The starting design was an antibody Fv directed at an Rrf2 family transcriptional regulator from unclassified Candidatus Omnitrophota. Structures and effects on binding were all computational calls from a modelled interface, never measurements.

Target: MRISAKIDYACRALLELSLHWPNHAPLQINTIAQNRQIPHKFLTQILIHLKQLGYVRSMRGKSGGYLLVRAPRNINLREVVQSFSDTGNDYDTKQKNKTDTFTSIWQEIEEETFKAMQSMTFEEIIKRESALHNVAMFAI

Starting Fv: VH: DVQLQESGPSLVKPSQTLSLTCSVTGDSITGSVWSWIRKFPGNRLEYMGFVKWNGEIFYNPSLKSRISITRDTSKNQYYLDLNSVTTEDTATYYCANDGGEYWGQGTLVTVSA VL: DIVLTQSPATLSVTPGNSVSLSCRASQSIDQILHWYQQKSHESPRLLIKYADIRVSGIPSRFSGSGSGTDFTLSINSVETEDFGMYFCQQSLTPNTTFGGGTKLEIK

The two are predicted to dock like this:
Amino acid sequence: MRISAKIDYACRALLELSLHWPNHAPLQINTIAQNRQIPHKFLTQILIHLKQLGYVRSMRGKSGGYLLVRAPRNINLREVVQSFSDTGNDYDTKQKNKTDTFTSIWQEIEEETFKAMQSMTFEEIIKRESALHNVAMFAI
Amino acid sequence: DVQLQESGPSLVKPSQTLSLTCSVTGDSITGSVWSWIRKFPGNRLEYMGFVKWNGEIFYNPSLKSRISITRDTSKNQYYLDLNSVTTEDTATYYCANDGGEYWGQGTLVTVSA
Amino acid sequence: DIVLTQSPATLSVTPGNSVSLSCRASQSIDQILHWYQQKSHESPRLLIKYADIRVSGIPSRFSGSGSGTDFTLSINSVETEDFGMYFCQQSLTPNTTFGGGTKLEIK
Repeated sequence: MRISAKIDYACRALLELSLHWPNHAPLQINTIAQNRQIPHKFLTQILIHLKQLGYVRSMRGKSGGYLLVRAPRNINLREVVQSFSDTGNDYDTKQKNKTDTFTSIWQEIEEETFKAMQSMTFEEIIKRESALHNVAMFAI
Repeated sequence: DVQLQESGPSLVKPSQTLSLTCSVTGDSITGSVWSWIRKFPGNRLEYMGFVKWNGEIFYNPSLKSRISITRDTSKNQYYLDLNSVTTEDTATYYCANDGGEYWGQGTLVTVSA
Repeated sequence: DIVLTQSPATLSVTPGNSVSLSCRASQSIDQILHWYQQKSHESPRLLIKYADIRVSGIPSRFSGSGSGTDFTLSINSVETEDFGMYFCQQSLTPNTTFGGGTKLEIK
């Protein structure tokens, strides 16, 4: 499994949106791009795709921008990676060679990877982001 | 399933501090934003404030000098302290997540001598 | 503060008929307006978020519309379990505010 730049930028955009959950105001694209160092042209396409997938909603007007419409605990890395992955047309035709010992081993490793990604929600990613920046985890 | 439960005294005397606890089960309080809301007699709702996963707080300006919201992440609880209460603070107090998807059952607190 | 004005204060309806509840904001809040139902002795229940997004599990007879300052909650073919209080809430600013409510009652 490979993590493309597009997938990485999509995860960064979702992290920024998740950090503002629950959305008290829409995030403008320039704010997301600046805060997460995402090239603006990639971010535009990523946000359109996230909207099509039902992760975000765009708001028009002077106070416009993007809002997360799914709680961060309901978004995980497996679904984001799969939604942005180019699975290739038919290069996954290895089904013909399923009796090979290493084919079975690699499939098992791949499934364990997907299980790990499924358990990695954006709620968990927020917690890791907070710990990395030494933010207090409880109020004074 | 996420569940919230308010607990605390149902009767508080004027000038004392109203102290409530919200116990959260089914989710960690370090991953979301948690609020206190109260409903006065006559069905008026007032947003009191929130605490975020990183400990950032917001207080309704009308309560700013009297309100404190804190949390204990090891107990998965967050708290409301409202100082110097008067009879006008008599209300049903709710804890909720900030999106309003999950609410506690509410606890009526009466302020009277 | 952003003031939300709900009208009417009370709305009497025969079950099976349709109704619309109004919420007006004192300034533009784009679509950052949410609708709640509260029945007697119950906690508020989120129905609609961001003006027109129905929450999972909410019956399709509930719908929301509006942007800017004028918002509507519509209930098609009101059922007996729909009677109670309805509140709008804006969350454009951290100082979140609620409307005064509309009581939906049986005619």

Numbering is sequential along each chain; H: and L: mark heavy and light chain residues, and target residues have no prefix. H:Trp53 lay against Leu19, Trp21 and Ile126, H:Val33 rested on Pro22, and H:Glu101 formed a salt bridge with Arg73. H:Asp27 sat near the like-charged Glu123. This design was the first template.

The first mutant combined H:aspartate 98 to histidine, H:glycine 99 to leucine and L:aspartate 52 to glutamate. Only H:Asp98 had reached the target, grazing Pro22. With these replacements, the binder was predicted to hold the target less firmly. It could not be placed reliably, leaving the cause open.

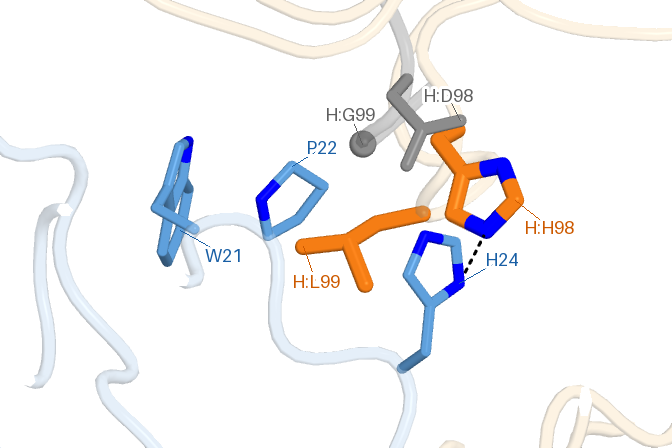
H:Asp98 to histidine and H:Gly99 to leucine near Trp21, Pro22 and His24, with old side chains gray, new ones orange and target residues blue. Dashes in these pictures mark polar contacts in a single prediction; the text follows the consensus of the predictions, so the two can differ.

Next came H:aspartate 98 to glutamate, H:tyrosine 102 to lysine and L:proline 94 to phenylalanine. H:Asp98 had brushed Pro22 and L:Pro94 His24, while H:Tyr102 had no steady contact. The mutant was predicted to be less potent than the template. Its position was uncertain, and such faint contacts explained little.

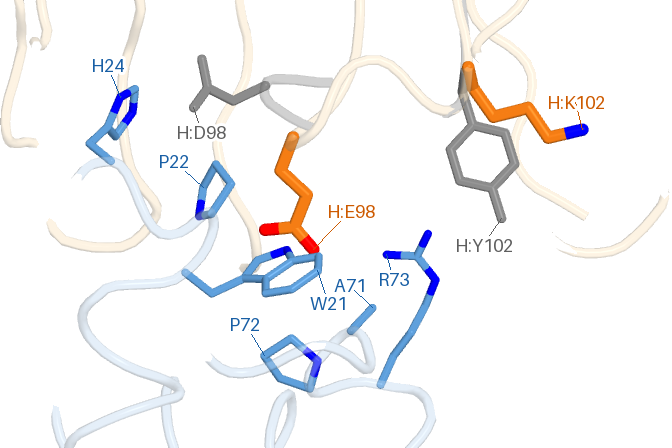
H:Asp98 to glutamate and H:Tyr102 to lysine, overlaid on the template pose near Trp21, Pro22 and Arg73.

H:tryptophan 53 to aspartate changed the CDR-H2 residue lying on Leu19, Trp21 and Ile126, alongside L:aspartate 30 to leucine and L:leucine 92 to serine, both out of contact. Together they impaired predicted binding. No dependable pose emerged; a small carboxylate probably made a poor substitute for an indole on that hydrophobic patch.

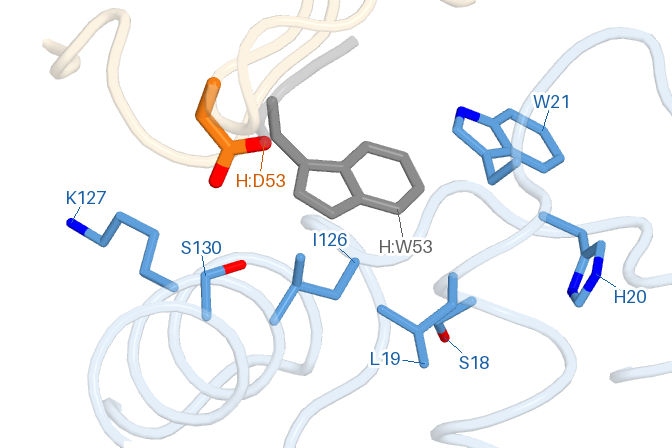
H:Trp53 to aspartate beside Leu19, Trp21 and Ile126.

H:valine 33 to tyrosine, H:glycine 100 to aspartate and L:glutamine 31 to phenylalanine were evaluated together. Of these, only H:Val33 had touched the target, at Pro22. The result was a tighter predicted binder and became the template. The pose shifted: H:Tyr33 covered Trp21, Pro22 and His24, and L:Phe31 lay across Arg57, Ser58, Met59 and Leu67, while H:Asp100 had no steady partner. L:Asp30, L:Tyr50 and L:Ile53 also gained contacts, though H:Trp53 left Trp21 and H:Glu101 lost its salt bridge. The two rings plausibly helped by burying more surface and engaging the light chain.

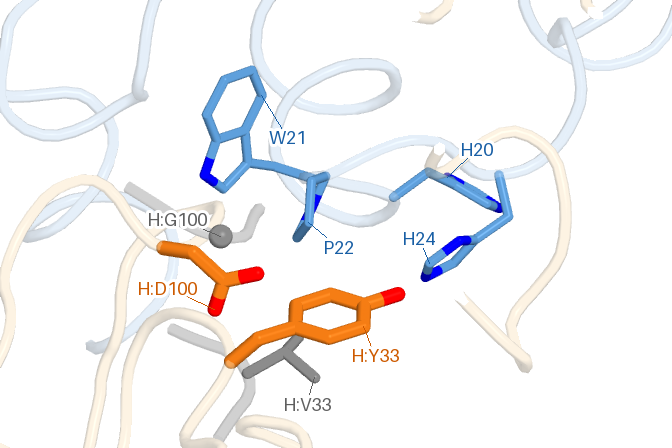
H:Val33 to tyrosine and H:Gly100 to aspartate near Trp21, Pro22 and His24.

The following mutant carried H:asparagine 97 to isoleucine, H:aspartate 98 to serine and L:aspartate 52 to glutamate. H:Asn97 had grazed Arg73, H:Asp98 had bonded to Trp21 and Arg73, and L:Asp52 had paired with Arg57. It bound more loosely in the prediction. L:Glu52 kept its pairing, but H:Ile97 made no contact and H:Ser98 only skimmed Trp21 and Pro22. Losing the charge opposite Arg73 likely contributed, as may a broken salt bridge between H:Asp27 and Lys127.

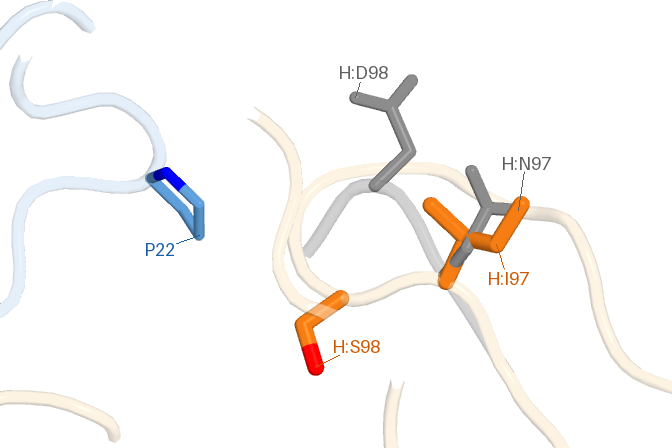
H:Asp98 to serine and H:Asn97 to isoleucine near Pro22, with the template overlaid on the new pose.

H:serine 28 to aspartate and H:phenylalanine 50 to leucine, both at marginal contacts, accompanied L:tyrosine 50 to histidine. L:Tyr50 had rested on Val69 and made a backbone hydrogen bond with Arg57. Predicted binding fell far short of the template's, with no settled placement. The smaller ring may have covered Val69 poorly, and the new acid may have been repelled by Glu123.

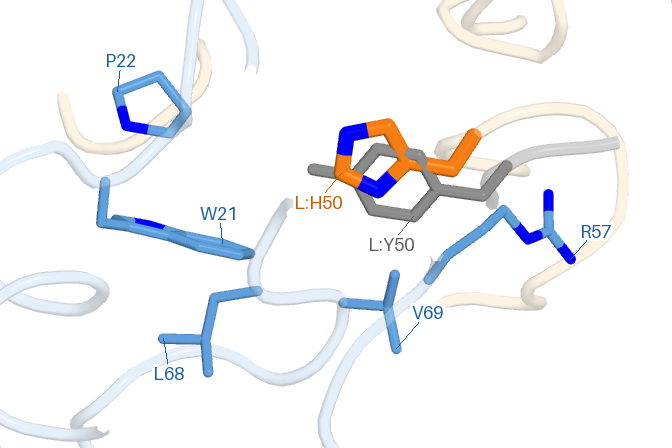
L:Tyr50 to histidine near Trp21, Arg57 and Val69.

L:phenylalanine 31 to tryptophan, L:lysine 49 to glutamate and L:isoleucine 53 to leucine all faced the target's strands. L:Phe31 had spanned Arg57 to Met59 and Leu67, L:Lys49 had bonded to the Val69 backbone, and L:Ile53 had touched Arg57 and Val69. The binder was predicted to hold far less firmly. Its pose was unresolved; reshaping three contacts on one surface may have spoiled the fit.

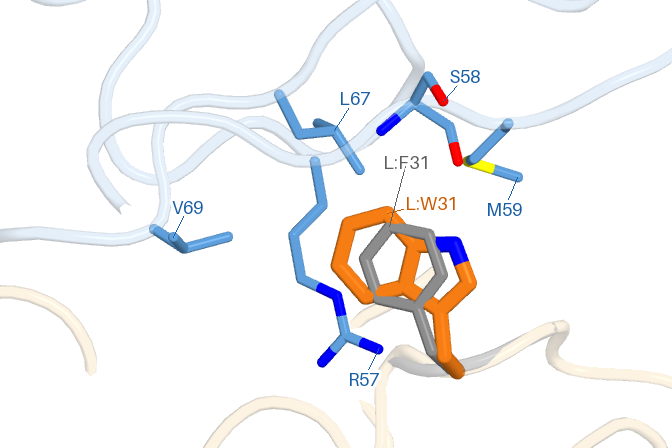
L:Phe31 to tryptophan, overlaid on the template pose by Arg57, Met59 and Leu67.

H:glycine 31 to threonine, at the fringe of Glu123 and Lys127, came with L:serine 91 to asparagine and L:proline 94 to isoleucine. Both light chain residues had met His24, the serine through a backbone hydrogen bond. Predicted potency dropped sharply, and no reliable pose remained. Replacing a glycine and a proline could have altered loop shapes.

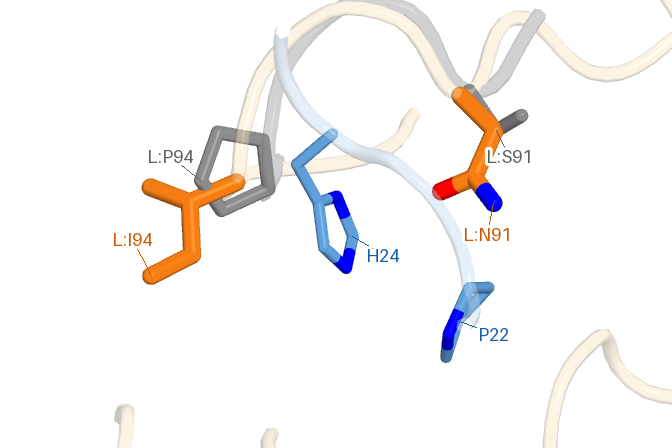
L:Ser91 to asparagine and L:Pro94 to isoleucine beside Pro22 and His24.

H:threonine 30 to serine and H:serine 32 to glycine changed glancing CDR-H1 contacts, while L:aspartate 52 to proline changed the salt bridge partner of Arg57. The set severely impaired predicted binding. The Fv could not be positioned with confidence, perhaps because proline removed the charge and constrained CDR-L2.

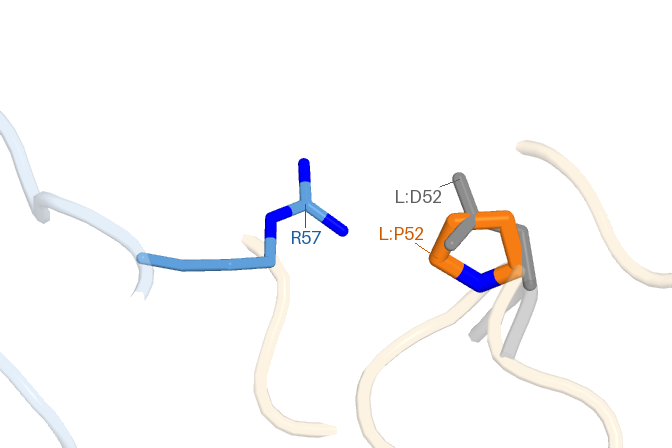
L:Asp52 to proline opposite Arg57.

H:serine 28 to histidine, H:tyrosine 102 to arginine and L:tyrosine 50 to arginine followed. The first two had grazed Glu123 and Lys127, and Arg73, respectively; L:Tyr50 had engaged Arg57 and Val69. This was a much looser predicted binder, without a trustworthy pose. Each new arginine would have faced a target arginine, so repulsion was plausible.

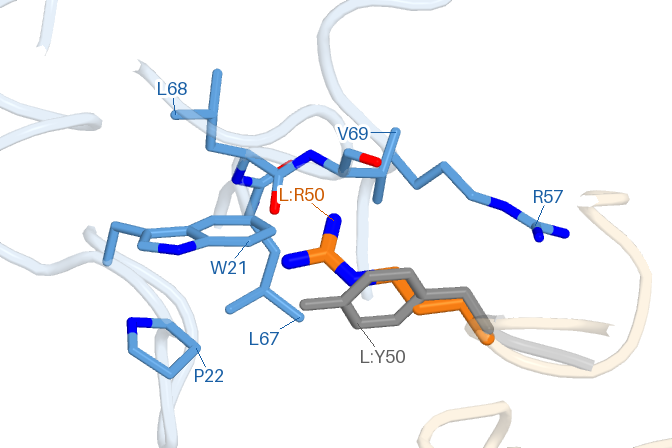
L:Tyr50 to arginine, overlaid on the template pose near Arg57 and Val69.

Another mutant joined H:glycine 99 to valine, L:isoleucine 32 to valine and L:asparagine 95 to histidine. H:Gly99 had skimmed Trp21 and Pro22, L:Ile32 had leaned on Leu67, and L:Asn95 had no partner. It bound more tightly in the prediction and became the template. H:Val99 settled against Trp21, L:Val32 eased away from Leu67, and L:His95 stayed clear. H:Asn97 gained a hydrogen bond to Arg73, while H:Asp27 lost Lys127. Added hydrophobic contact with Trp21 was a likely, though unisolated, cause.

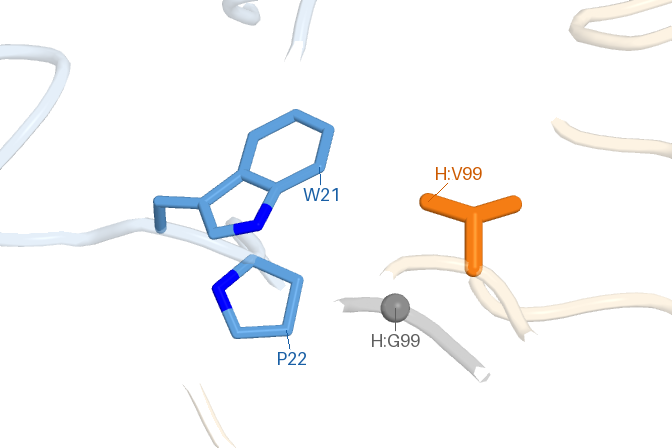
H:Gly99 to valine beside Trp21 and Pro22.

H:glycine 31 to tyrosine, H:tyrosine 33 to asparagine and L:aspartate 30 to leucine came next. H:Gly31 had brushed Glu123, H:Tyr33 had covered Trp21 and Pro22, and L:Asp30 had touched Met59. Predicted binding lagged far behind the template's. The placement was unreliable, possibly because a short amide could not replace the ring on that nonpolar loop.

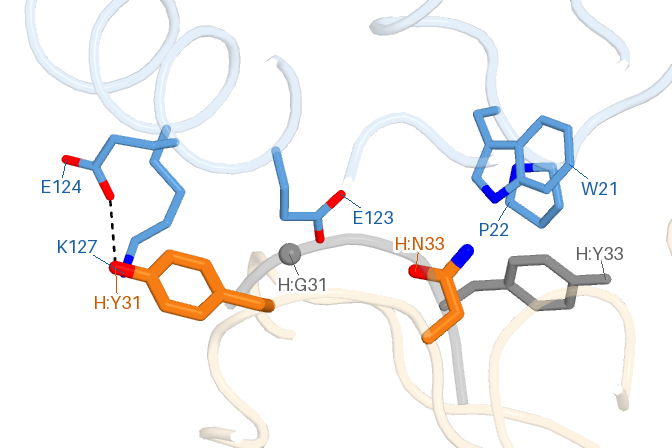
H:Gly31 to tyrosine and H:Tyr33 to asparagine near Trp21, Pro22, Glu123 and Lys127.

H:tryptophan 34 to leucine was made alone, at a residue that had only grazed Arg73. With it, the binder was predicted to hold more firmly, and it became the template. H:Leu34 made no steady contact, but H:Asp27 and H:Ser28 engaged Lys127 and H:Ser32 hydrogen bonded to Arg73. H:Asp27 and H:Asp98 gave up salt bridges to Arg73, and H:Asp98 its bond to Trp21. The benefit seemed indirect, perhaps a resettling of CDR-H1 around the smaller side chain.

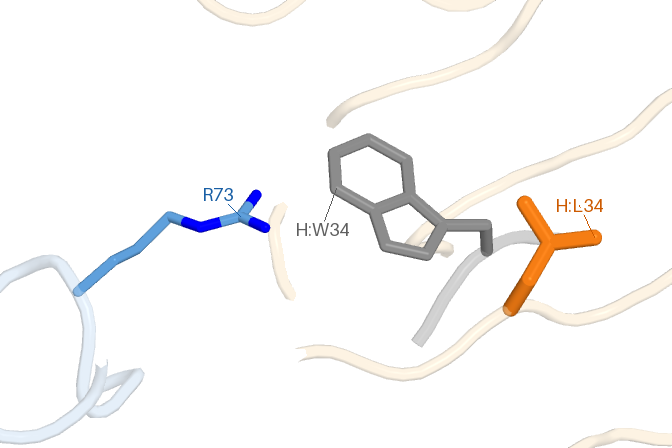
H:Trp34 to leucine near Arg73.

H:lysine 52 to glutamine, H:aspartate 100 to glutamate and L:phenylalanine 31 to isoleucine were then combined. H:Lys52 had bonded to the His20 backbone, H:Asp100 by now held Trp21 and Arg73, and L:Phe31 covered Arg57, Met59 and Leu67. Predicted potency was far lower. H:Gln52 switched to the Trp21 backbone, H:Glu100 lost contact, L:Ile31 retained only Arg57, and L:Tyr50 lost Trp21 and Arg57. Preserving charge or hydrophobicity apparently did not suffice without the matching shape.

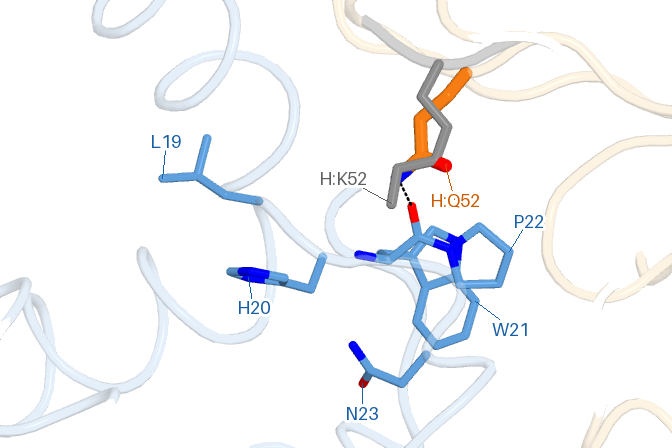
H:Lys52 to glutamine beside His20 and Trp21.

H:aspartate 100 to lysine and L:aspartate 52 to arginine reversed the charges paired with Arg73 and Arg57, and L:leucine 92 to proline altered a contact with Met59. They greatly impaired predicted binding. No clear pose survived, consistent with two salt bridges turning into repulsions.

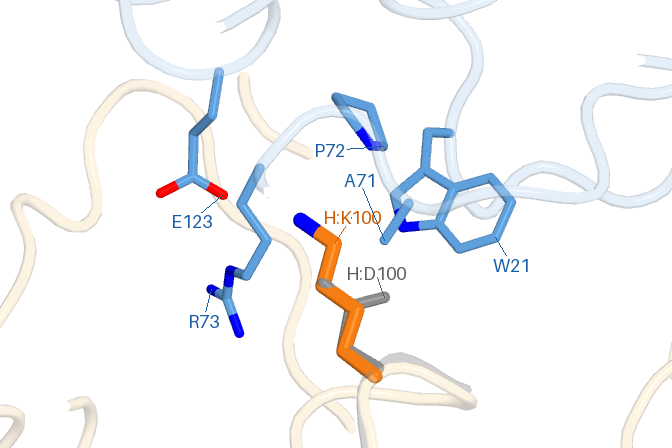
H:Asp100 to lysine, overlaid on the template pose near Trp21, Arg73 and Glu123.

H:glycine 31 to tyrosine, H:asparagine 97 to tryptophan and L:phenylalanine 31 to leucine were tested together. H:Gly31 had skimmed the Glu123 helix, H:Asn97 had hydrogen bonded to Arg73, and L:Phe31 had covered Arg57, Met59 and Leu67. The outcome was a far looser predicted binder. H:Tyr31 reached Lys127 and Ser130 and H:Trp97 lay on Arg73, but L:Leu31 kept only Arg57, and H:Asp27, H:Ser28 and H:Ser32 lost contacts. The added bulk, even with H:Asp98 again pairing with Arg73, seemingly could not offset those losses.

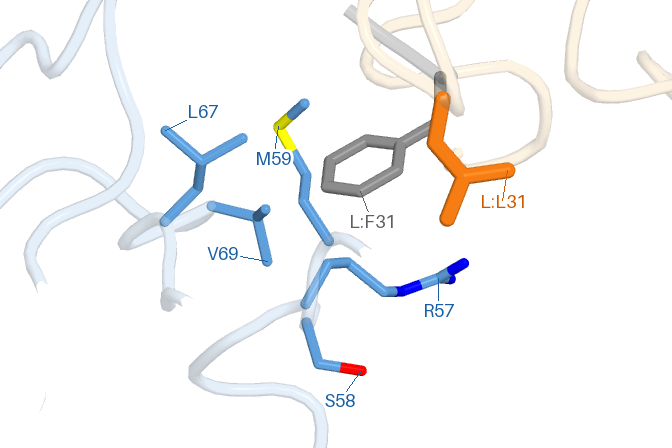
L:Phe31 to leucine near Arg57, Met59 and Leu67.

H:glutamate 56 to arginine, away from the target, accompanied H:aspartate 100 to isoleucine, at the contact with Trp21 and Arg73, and L:phenylalanine 31 to tyrosine, over Arg57, Met59 and Leu67. The mutant bound far more loosely in the prediction and lacked a credible pose. Isoleucine could offer neither the hydrogen bond nor the salt bridge, though the added hydroxyl may also have mattered.

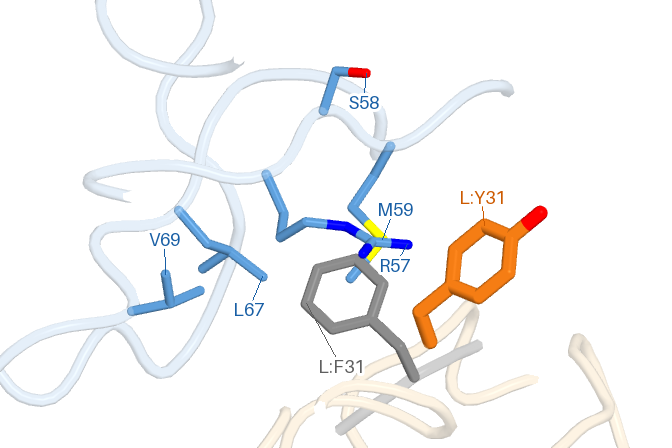
L:Phe31 to tyrosine near Arg57, Met59 and Leu67.

The best design was the template carrying H:Tyr33, H:Leu34, H:Val99, H:Asp100, L:Phe31, L:Val32 and L:His95. Its interface was confidently modelled, and its predicted binding far exceeded that of the start.

Final Fv: VH: DVQLQESGPSLVKPSQTLSLTCSVTGDSITGSYLSWIRKFPGNRLEYMGFVKWNGEIFYNPSLKSRISITRDTSKNQYYLDLNSVTTEDTATYYCANDVDEYWGQGTLVTVSA VL: DIVLTQSPATLSVTPGNSVSLSCRASQSIDFVLHWYQQKSHESPRLLIKYADIRVSGIPSRFSGSGSGTDFTLSINSVETEDFGMYFCQQSLTPHTTFGGGTKLEIK

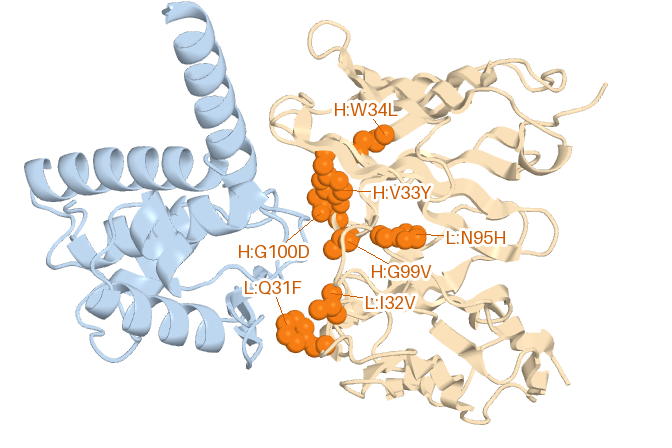
The final complex, with the target pale blue, the binder pale orange and side chains that differ from the start as orange spheres.

The predictions favored aromatic and hydrophobic cover on three patches: H:Tyr33 and H:Val99 at the Trp21 loop, H:Trp53 on Leu19 and Ile126, and L:Phe31, L:Tyr50 and L:Ile53 across Arg57, Met59, Leu67 and Val69. They favored acids opposite the basic residues, with H:Asp100 at Arg73, L:Asp52 at Arg57 and H:Asp27 at Lys127. Small polar residues, H:Ser32 and H:Asn97, supported Arg73, and leucine was preferred to tryptophan at H:34.

They disfavored positive charge facing either arginine, small polar substitutes for the contacting rings, and every replacement tried for L:Phe31 or H:Asp100, even conservative ones. Only H:Leu34 was tested alone, so the other preferences remained inferences from contacts and combined replacements.